# Changing an antibody Fv against a NifU C-terminal domain protein

The target is a NIF system FeS cluster assembly NifU C-terminal domain-containing protein from the Bacteroidota/Chlorobiota group.

Target sequence: MHNREELLARIESSLEAIRPHLEADGGNVEVVDFTDEHIVKIRLLGACSDCSMSLMTIRAGIEEAIKRVVPEVAGVEPVTDIF

Starting antibody Fv: VH: QVQLVQSGAEVKKPGSSVKVSCKASGGSFEHFAFSWVRQAPGQGLEYLGWILPHHDITKYNEKFKGRVTITADKSTSTAYMELSSLRSEDTAVYYCARGIVYGRRRTVSLDYWGQGTMVTVSS VL: DVVMTQSPLSLPVTLGQPASISCRSSQSLVDKFGNNLLYWFQQRPGQSPRRLIYKAFIRASGVPDRFSGSGSGTDFTLKISRVEAEDVGVYYCMQSIESIPTFGQGTKLEIK

The predicted pose of the binder on its target:
């Protein structure tokens, strides 16, 4: 089970395919962590980060895009900065 | 084991072009960036650019704008760098190197390097 | 462009003694997650570069523990606790905070 660097490369690469769509809507995404349980932690940026009602829809779309390339990913979870 | 094997040394005349290949094995190809870095004799390292073969995303060092083309062939797991309008100062060892492209700023790490390809430009 | 400045450019060291190489960047190399996007490479005579340290502190696989990285922000150091004969070569720092990385000038380590 030694290919974390391989999985991370595929995760990051899969996001490049959807990044233009996020940017067109005034947003973006960053990977913050990839856990031992194969959960991808993401941070949504710009317009995407300001709308909590659409977070589940955006997350699901990102998760689908990642899983299409990296089926080994168990899930995608957002990280929220709490003040 | 990840390996990057480059094409052999080349001797070129000024004004011509060179195309160097870099064949990758031992890991996935299309999801890693393949970078080209050169080293003139007795000099340091200079970055030319990189390609992420997944969706053919490229980035070039502006210094080489219009002279460098970086491509990849996913079916053969081979990256290519072509440098045109060669000058004597382009004499260098050309390295390919593999890495991960991160985030929206598309920053690149490097983990494995090829053996280098000597390109000599002389009349 | 992020300018990377190494010192010294030439480093003669007595075998078995420590060595220290400094790298300074014109901008902070800390990303929004706290990572220092600074890398160290070793180029032995006649060889291609190899990765020594990534993200300022983490030794690459197969790199002896006598190599260590430290620093943060704009100032970084590569240390070799006890120089061995196979350590002769040129050491480069590289920034990766921008999409086109840049290298320091290199530090040539020699046994005196």
């Amino acid at each position: 089970m030694h290919n974390r660097e391989e999985l991370l490369a595929r995760i990051e690469s899969s996001l490049e395919a959807i990044r233009p769509h996020l940017e067109a809507d005034g947003g973006n995404v960053e990977v913050v962590d990839f856990t031992d349980e194969h959960i991808v932690k993401i941070r949504l940026l710009g317009a995407c980060s300001d709308c909590s009602m659409s977070l589940m829809t955006i997350r699901a779309g990102i998760e689908e895009a990642i899983k299409r390339v990296v089926p080994e990913v168990a899930g995608v979870e957002p990280v929220t900065d709490i003040f | 084991q990840v390996q990057l094997v480059q094409s052999g040394a080349e001797v070129k005349k000024p004004g011509s072009s060179v195309k160097v290949s870099c064949k990758a094995s031992g890991g996935s190809f299309e999801h890693f960036a393949f970078s080209w870095v050169r080293q003139a004799p007795g000099q340091g390292l200079e970055y030319l650019g990189w390609i992420l073969p997944h969706h053919d995303i490229t980035k070039y060092n502006e210094k080489f704008k219009g002279r460098v083309t970086i491509t990849a062939d996913k079916s053969t797991s081979t990256a290519y760098m072509e440098l045109s309008s060669l000058r004597s100062e382009d004499t260098a060892v050309y390295y390919c190197a593999r890495g991960i492209v991160y985030g929206r700023r598309r920053t690149v790490s490097l983990d494995y390097w090829g053996q280098g390809t000597m390109v000599t430009v002389s009349s | 462009d992020v300018v990377m400045t190494q010192s010294p450019l030439s480093l003669p060291v007595t075998l078995g003694q420590p060595a220290s190489i400094s790298c300074r960047s014109s901008q902070s190399l800390v990303d929004k997650f706290g990572n220092n996007l600074l890398y160290w490479f070793q180029q032995r005579p006649g060889q291609s570069p190899r990765r020594l340290i990534y993200k300022a502190f983490i030794r690459a696989s197969g790199v002896p523990d006598r190599f260590s990285g430290s620093g943060s922000g704009t100032d970084f150091t590569l240390k070799i606790s006890r120089v061995e004969a196979e350590d002769v070569g040129v050491y480069y720092c590289m920034q990766s905070i921008e999409s086109i990385p840049t290298f320091g000038q290199g530090t040539k380590l020699e046994i005196k």

The target site has a helical part, including E5, E6, A9, E12, S13, E16 and A17, and a strand part, including E30, V31, V32 and R43. Initially, the heavy chain's loops cover the helical part, while heavy R104 and light F33 reach the strands. Antibody residues are marked heavy or light and numbered sequentially along each chain.

All structures here are modeled, so every effect on binding is a prediction rather than a measurement. Each mutant is made from, and compared with, the best design so far, called the parent.

## Heavy G103Y / light F33Y

Q: What happens with tyrosine in both CDR-H3 and CDR-L1?

A: With heavy G103Y / light F33Y, predicted binding is much weaker. In the parent, heavy G103 hydrogen-bonds to target E12 through its backbone, and light F33 rests against target E30 and V32. The mutant cannot be placed reliably. A ring may crowd the glycine's close approach, but either change could be responsible.

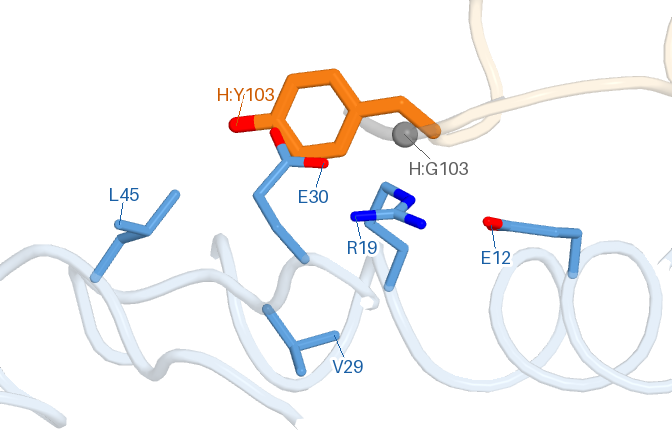
Heavy G103Y is overlaid on the parent's pose, with the old residue gray, the new one orange and target residues, including E12, R19 and E30, blue. Each close-up shows one of several predicted models, with close polar atoms joined by dashes; some don't hold up in repeat predictions, and the text doesn't count them.

## Heavy V101L/R106D

Q: How does CDR-H3 respond to a longer hydrophobic side chain and a charge reversal?

A: Heavy V101L/R106D is predicted to diminish binding. The parent's heavy V101 only grazes target E12, whereas heavy R106 forms a salt bridge with target E16. The new arrangement is uncertain, though aspartate would plausibly turn that attraction into repulsion.

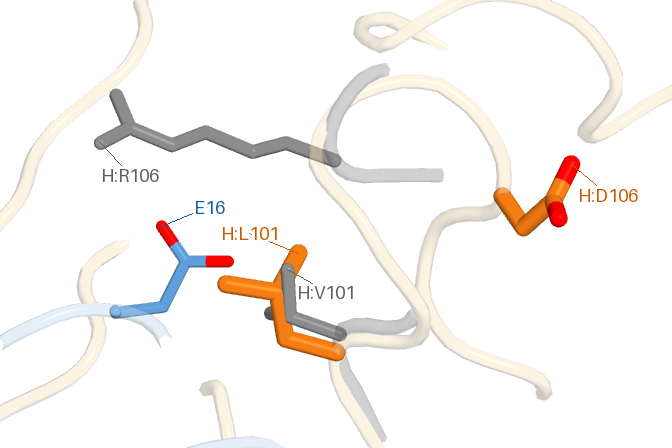
Heavy V101L/R106D is laid over the parent's pose beside target E16.

## Heavy L52I

Q: Does it matter where a side chain branches?

A: Heavy L52I underperforms in silico. The leucine lies against target S13, and the isoleucine mutant yields no dependable placement. Since the two residues match in size and are both hydrophobic, shape is the likely issue.

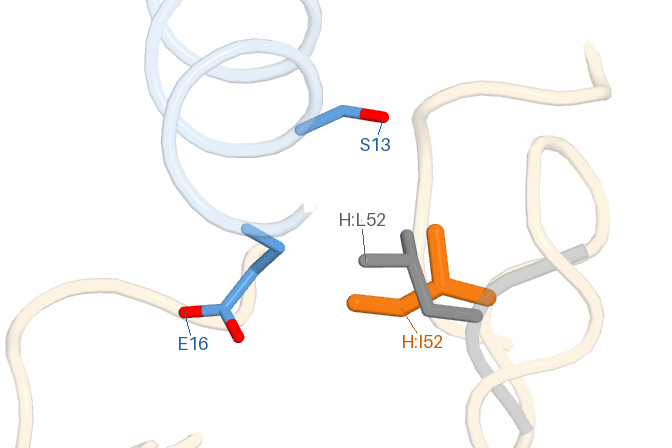
Heavy L52I appears with target S13 and E16.

## Light F33N

Q: What does a small amide do in place of the CDR-L1 ring?

A: Light F33N is expected to enhance affinity, and this mutant becomes the parent. Phenylalanine leans on target E30 and V32. Asparagine keeps the V32 contact and adds hydrogen bonds to the target's V31 backbone and to R43, suggesting that these strands offer polar partners the ring cannot use. Elsewhere, heavy L52 loses its contact with target S13.

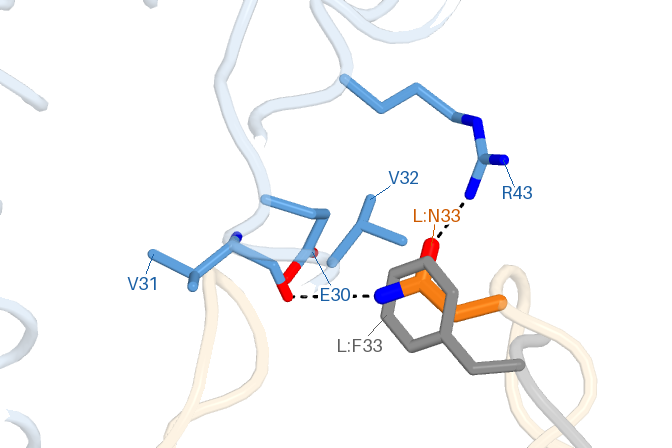
Light F33N is shown with target E30, V31, V32 and R43.

## Heavy H54T/Y102L

Q: What follows when two heavy-chain rings give way to smaller side chains?

A: Heavy H54T/Y102L is far inferior by the score. In the parent, heavy H54 hardly reaches target S13, while heavy Y102 sits against target E12. Losing the tyrosine's broad surface may be costly, but the mutant has no trustworthy pose and the two effects cannot be separated.

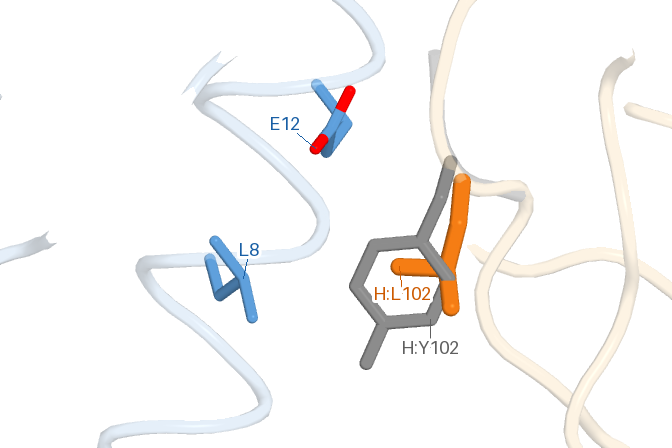
Heavy Y102L is drawn beside target L8 and E12.

## Heavy G103N

Q: How does asparagine compare with glycine in CDR-H3?

A: Heavy G103N is expected to reduce affinity sharply. The parent's backbone hydrogen bond to target E12 gives way to a complex that cannot be modeled with confidence. This change stands alone, so the position itself is sensitive, probably because the loop needs glycine's small size or unusual backbone freedom.

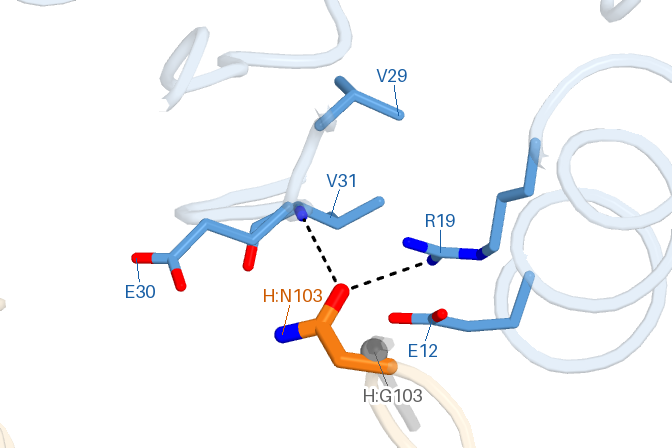
Heavy G103N appears among target E12, R19, V29, E30 and V31.

## Light K32S

Q: What comes of trading a CDR-L1 lysine for serine?

A: Light K32S is predicted to boost binding and is carried forward. Lysine merely brushes target R43, whereas serine makes a backbone hydrogen bond to it. Removing a long, positive side chain may let the loop settle nearer the positive arginine.

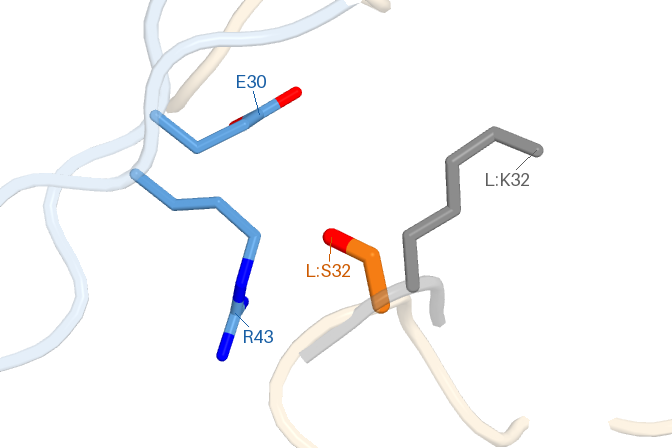
Light K32S is shown with target E30 and R43.

## Heavy H54F / light N33H

Q: How do phenylalanine in CDR-H2 and histidine in CDR-L1 fare together?

A: Predicted binding is weaker for heavy H54F / light N33H. Heavy F54 meets target S13 and V69, where histidine only skims S13. Light H33 contacts target E30, V32 and R43 and keeps a hydrogen bond to R43, but lacks asparagine's bond to the V31 backbone. The bulkier ring may fit the strands less well, although neither change is tested alone.

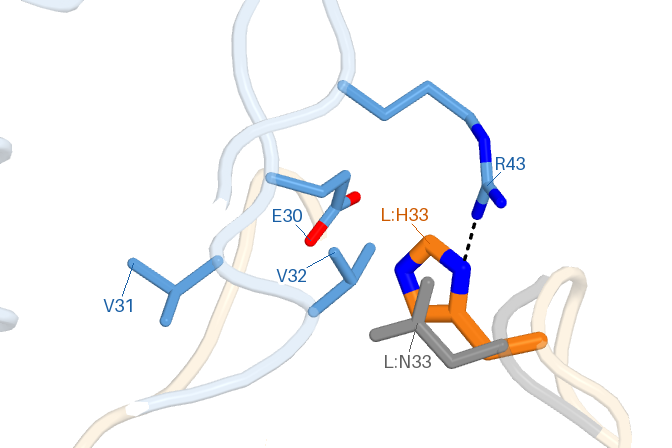
Light N33H is drawn with target E30, V31, V32 and R43.

## Heavy R104D / light N33H

Q: What if that histidine accompanies a charge reversal in CDR-H3?

A: Heavy R104D / light N33H underperforms severely in silico. The parent's heavy R104 lies against target N28 and L45 and holds target E30 through both a salt bridge and a backbone hydrogen bond. Aspartate is shorter and would probably repel E30. The hydrogen bonds of light N33 are also at stake, and no reliable pose shows what survives.

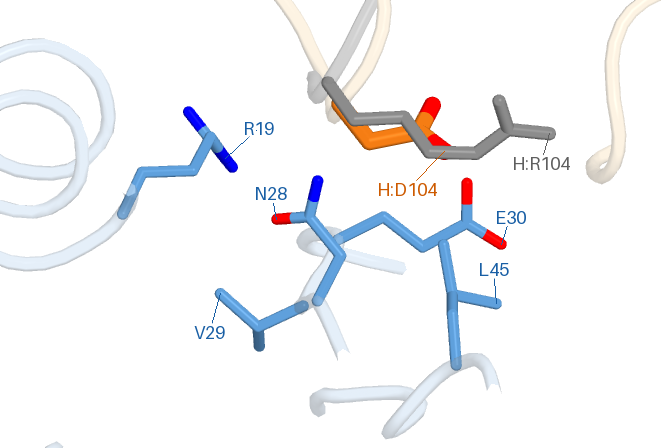
Heavy R104D appears with target residues including N28, E30 and L45.

## Heavy V101L

Q: What does this leucine do on its own?

A: Heavy V101L leaves predicted binding about the same, so the parent stays. Valine's faint touch on target E12 is replaced by leucine packing against target E16. Meanwhile, heavy H55 loses contact with target E16 and light N33 with target V32, perhaps offsetting the gain. This points to heavy R106D as the likelier liability in the earlier pair.

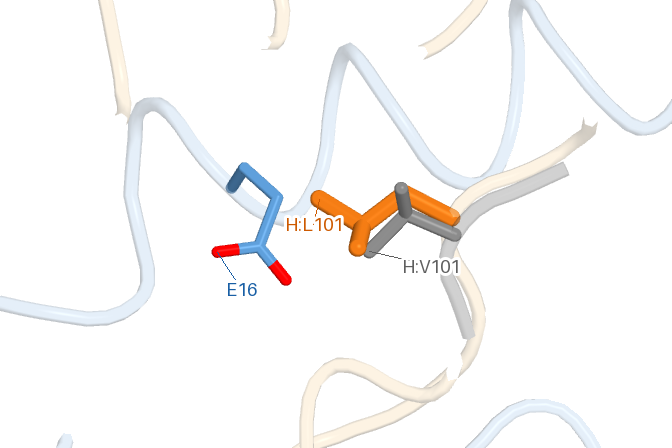
Heavy V101L is shown beside target E16.

## Heavy S28H/I100Y

Q: What is the effect of adding rings to CDR-H1 and CDR-H3?

A: Heavy S28H/I100Y is predicted to diminish binding greatly. In the parent, heavy S28 makes a backbone hydrogen bond to target E6, and heavy I100 nestles against target A9 and E12. Tyrosine may be too large for that spot on the helix, but the mutant's placement is unresolved and the histidine could contribute.

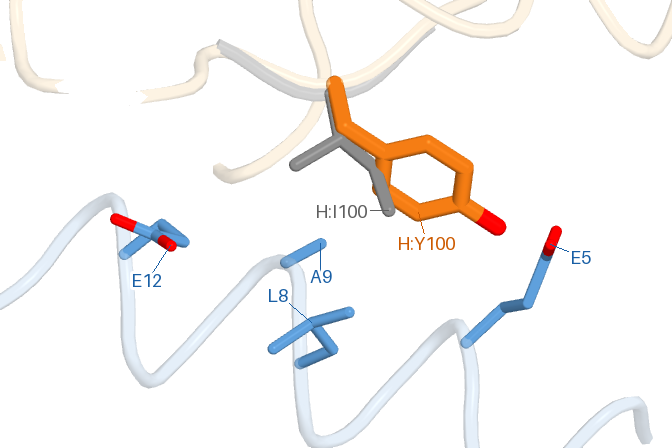
Heavy I100Y is superimposed on the parent's pose near target E5, L8, A9 and E12.

## Heavy H55L/I57L

Q: How does CDR-H2 fare with two more leucines?

A: Heavy H55L/I57L is superior by the score, and both changes join the parent. Heavy L55 retains histidine's packing against target E16 and A17 but gives up a hydrogen bond to the target's S13 backbone. Heavy L57 touches target E16 less than isoleucine does, while heavy L52 and R106 gain contact with it. The benefit may come from repacking around E16, and cannot be assigned to either leucine.

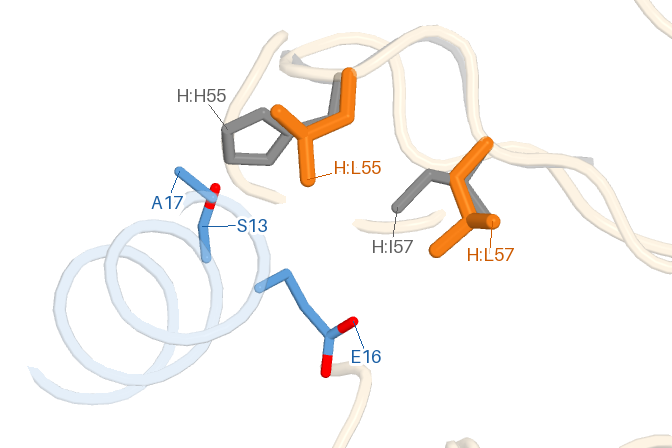
Heavy H55L/I57L is drawn with target S13, E16 and A17.

## Heavy L52N

Q: What happens when a polar residue of similar size replaces leucine?

A: Predicted binding is far weaker with heavy L52N. The parent's leucine presses against target E16, and no convincing pose emerges for asparagine. Together with the isoleucine result, this suggests that the position needs both leucine's hydrophobic character and its shape.

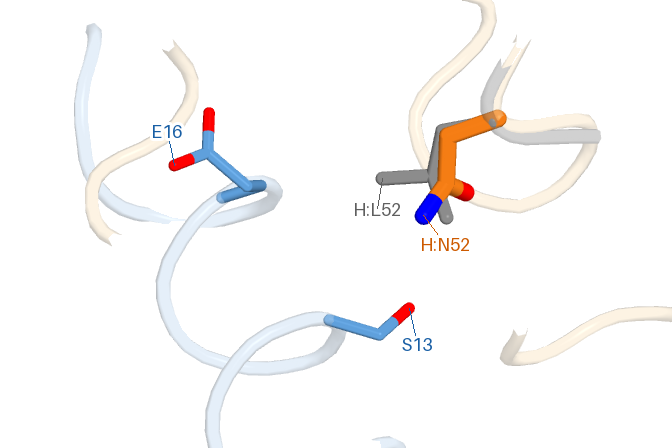
Heavy L52N is overlaid on the parent's pose with target S13 and E16.

## Heavy G103K / light N33E

Q: What do a new positive and a new negative charge bring?

A: Heavy G103K / light N33E is expected to reduce affinity greatly. Heavy K103 contacts target E30 but loses glycine's backbone hydrogen bond to target E12. Light E33 keeps contact with target V32 and forms a salt bridge with R43, yet loses the V31 backbone bond and sits near the like charge of E30.

The effects spread: heavy Y102 and R106 lose their packing on target E12 and E16, respectively, and heavy R104 loses its backbone bond to target E30. New contacts, including a salt bridge from heavy R98 to target E6, do not appear to compensate. A displaced CDR-H3 would fit the other glycine replacements, though both changes may matter.

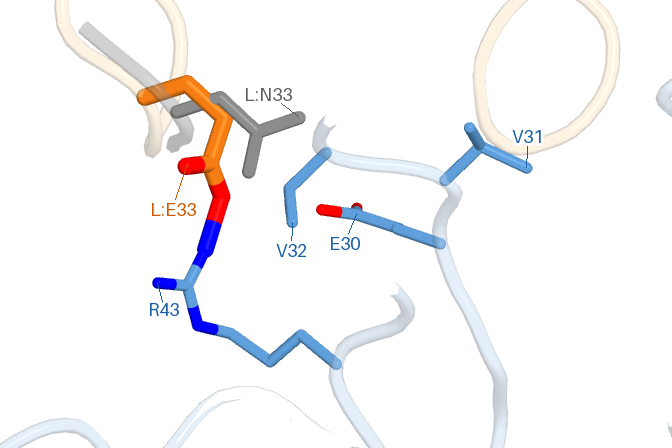
Light N33E appears with target E30, V31, V32 and R43.

## Heavy H54Y/V101L

Q: What happens when the CDR-H3 leucine returns alongside a CDR-H2 tyrosine?

A: Heavy H54Y/V101L outperforms the parent in silico and replaces it. Heavy Y54 rests on target S13, where histidine only grazes S13 and A17. Heavy L101 again exchanges a marginal touch on target E12 for packing against E16. Leucine alone makes little difference in an earlier parent, so the gain may come from tyrosine's larger surface or from the combination in this altered setting.

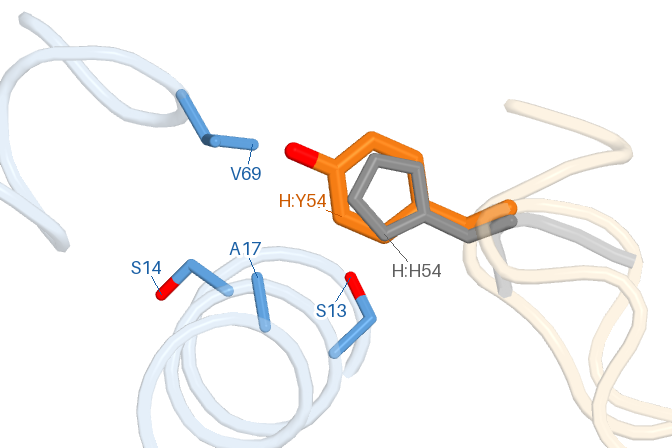
Heavy H54Y is shown with target S13, S14, A17 and V69.

## Light N33D

Q: How does an acid compare with the matching amide?

A: Light N33D is about level by the score and is not kept. Aspartate forms a salt bridge with target R43 in place of asparagine's hydrogen bonds to target V31 and R43 and its contact with V32. Elsewhere, heavy R106 gains a salt bridge with target E23, heavy Y112 hydrogen-bonds to target E5, and heavy R104 loses contact with target R19. These exchanges seem to balance.

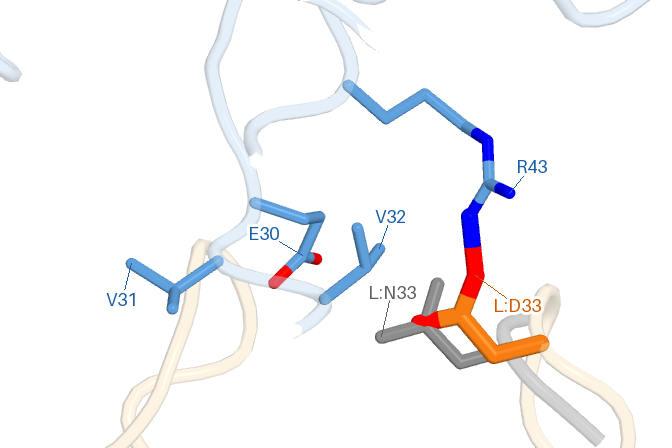
Light N33D is drawn beside target E30, V31, V32 and R43.

## The final design

The best design overall carries heavy H54Y/H55L/I57L/V101L and light K32S/F33N. Its predicted binding is much stronger than that of the starting Fv, and its interface is modeled with confidence.

Final sequence: VH: QVQLVQSGAEVKKPGSSVKVSCKASGGSFEHFAFSWVRQAPGQGLEYLGWILPYLDLTKYNEKFKGRVTITADKSTSTAYMELSSLRSEDTAVYYCARGILYGRRRTVSLDYWGQGTMVTVSS VL: DVVMTQSPLSLPVTLGQPASISCRSSQSLVDSNGNNLLYWFQQRPGQSPRRLIYKAFIRASGVPDRFSGSGSGTDFTLKISRVEAEDVGVYYCMQSIESIPTFGQGTKLEIK

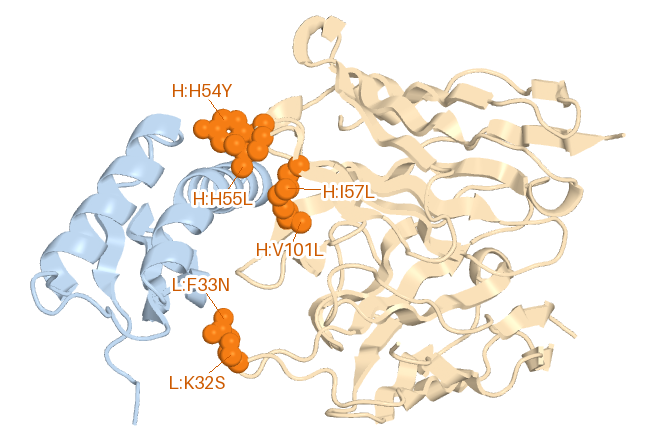
The whole final complex shows the target in pale blue and the antibody in pale orange, with side chains that differ from the start as orange spheres.

## What this target wants from a binder

The predictions favor a CDR-H3 that complements the target's glutamates: glycine at heavy 103 for the backbone bond to E12, and arginines at heavy 104 and 106 for E30 and E16. Heavy I100 and Y102 supply packing around target A9 and E12. Of these, only the glycine is tested by a single change.

Around target S13, E16 and A17, the models prefer hydrophobic and aromatic surfaces: heavy L52, with the pairs heavy L55/L57 and Y54/L101. At the strands near target V31 and R43, they favor small polar residues, with serine at light 32 and asparagine or aspartate at light 33.

The predictions argue most directly against replacing heavy G103 or L52. On the less certain evidence of paired changes, they also discourage acids at heavy 104 and 106, a large ring at heavy 100, loss of the ring at heavy 102, and bulkier side chains at light 33.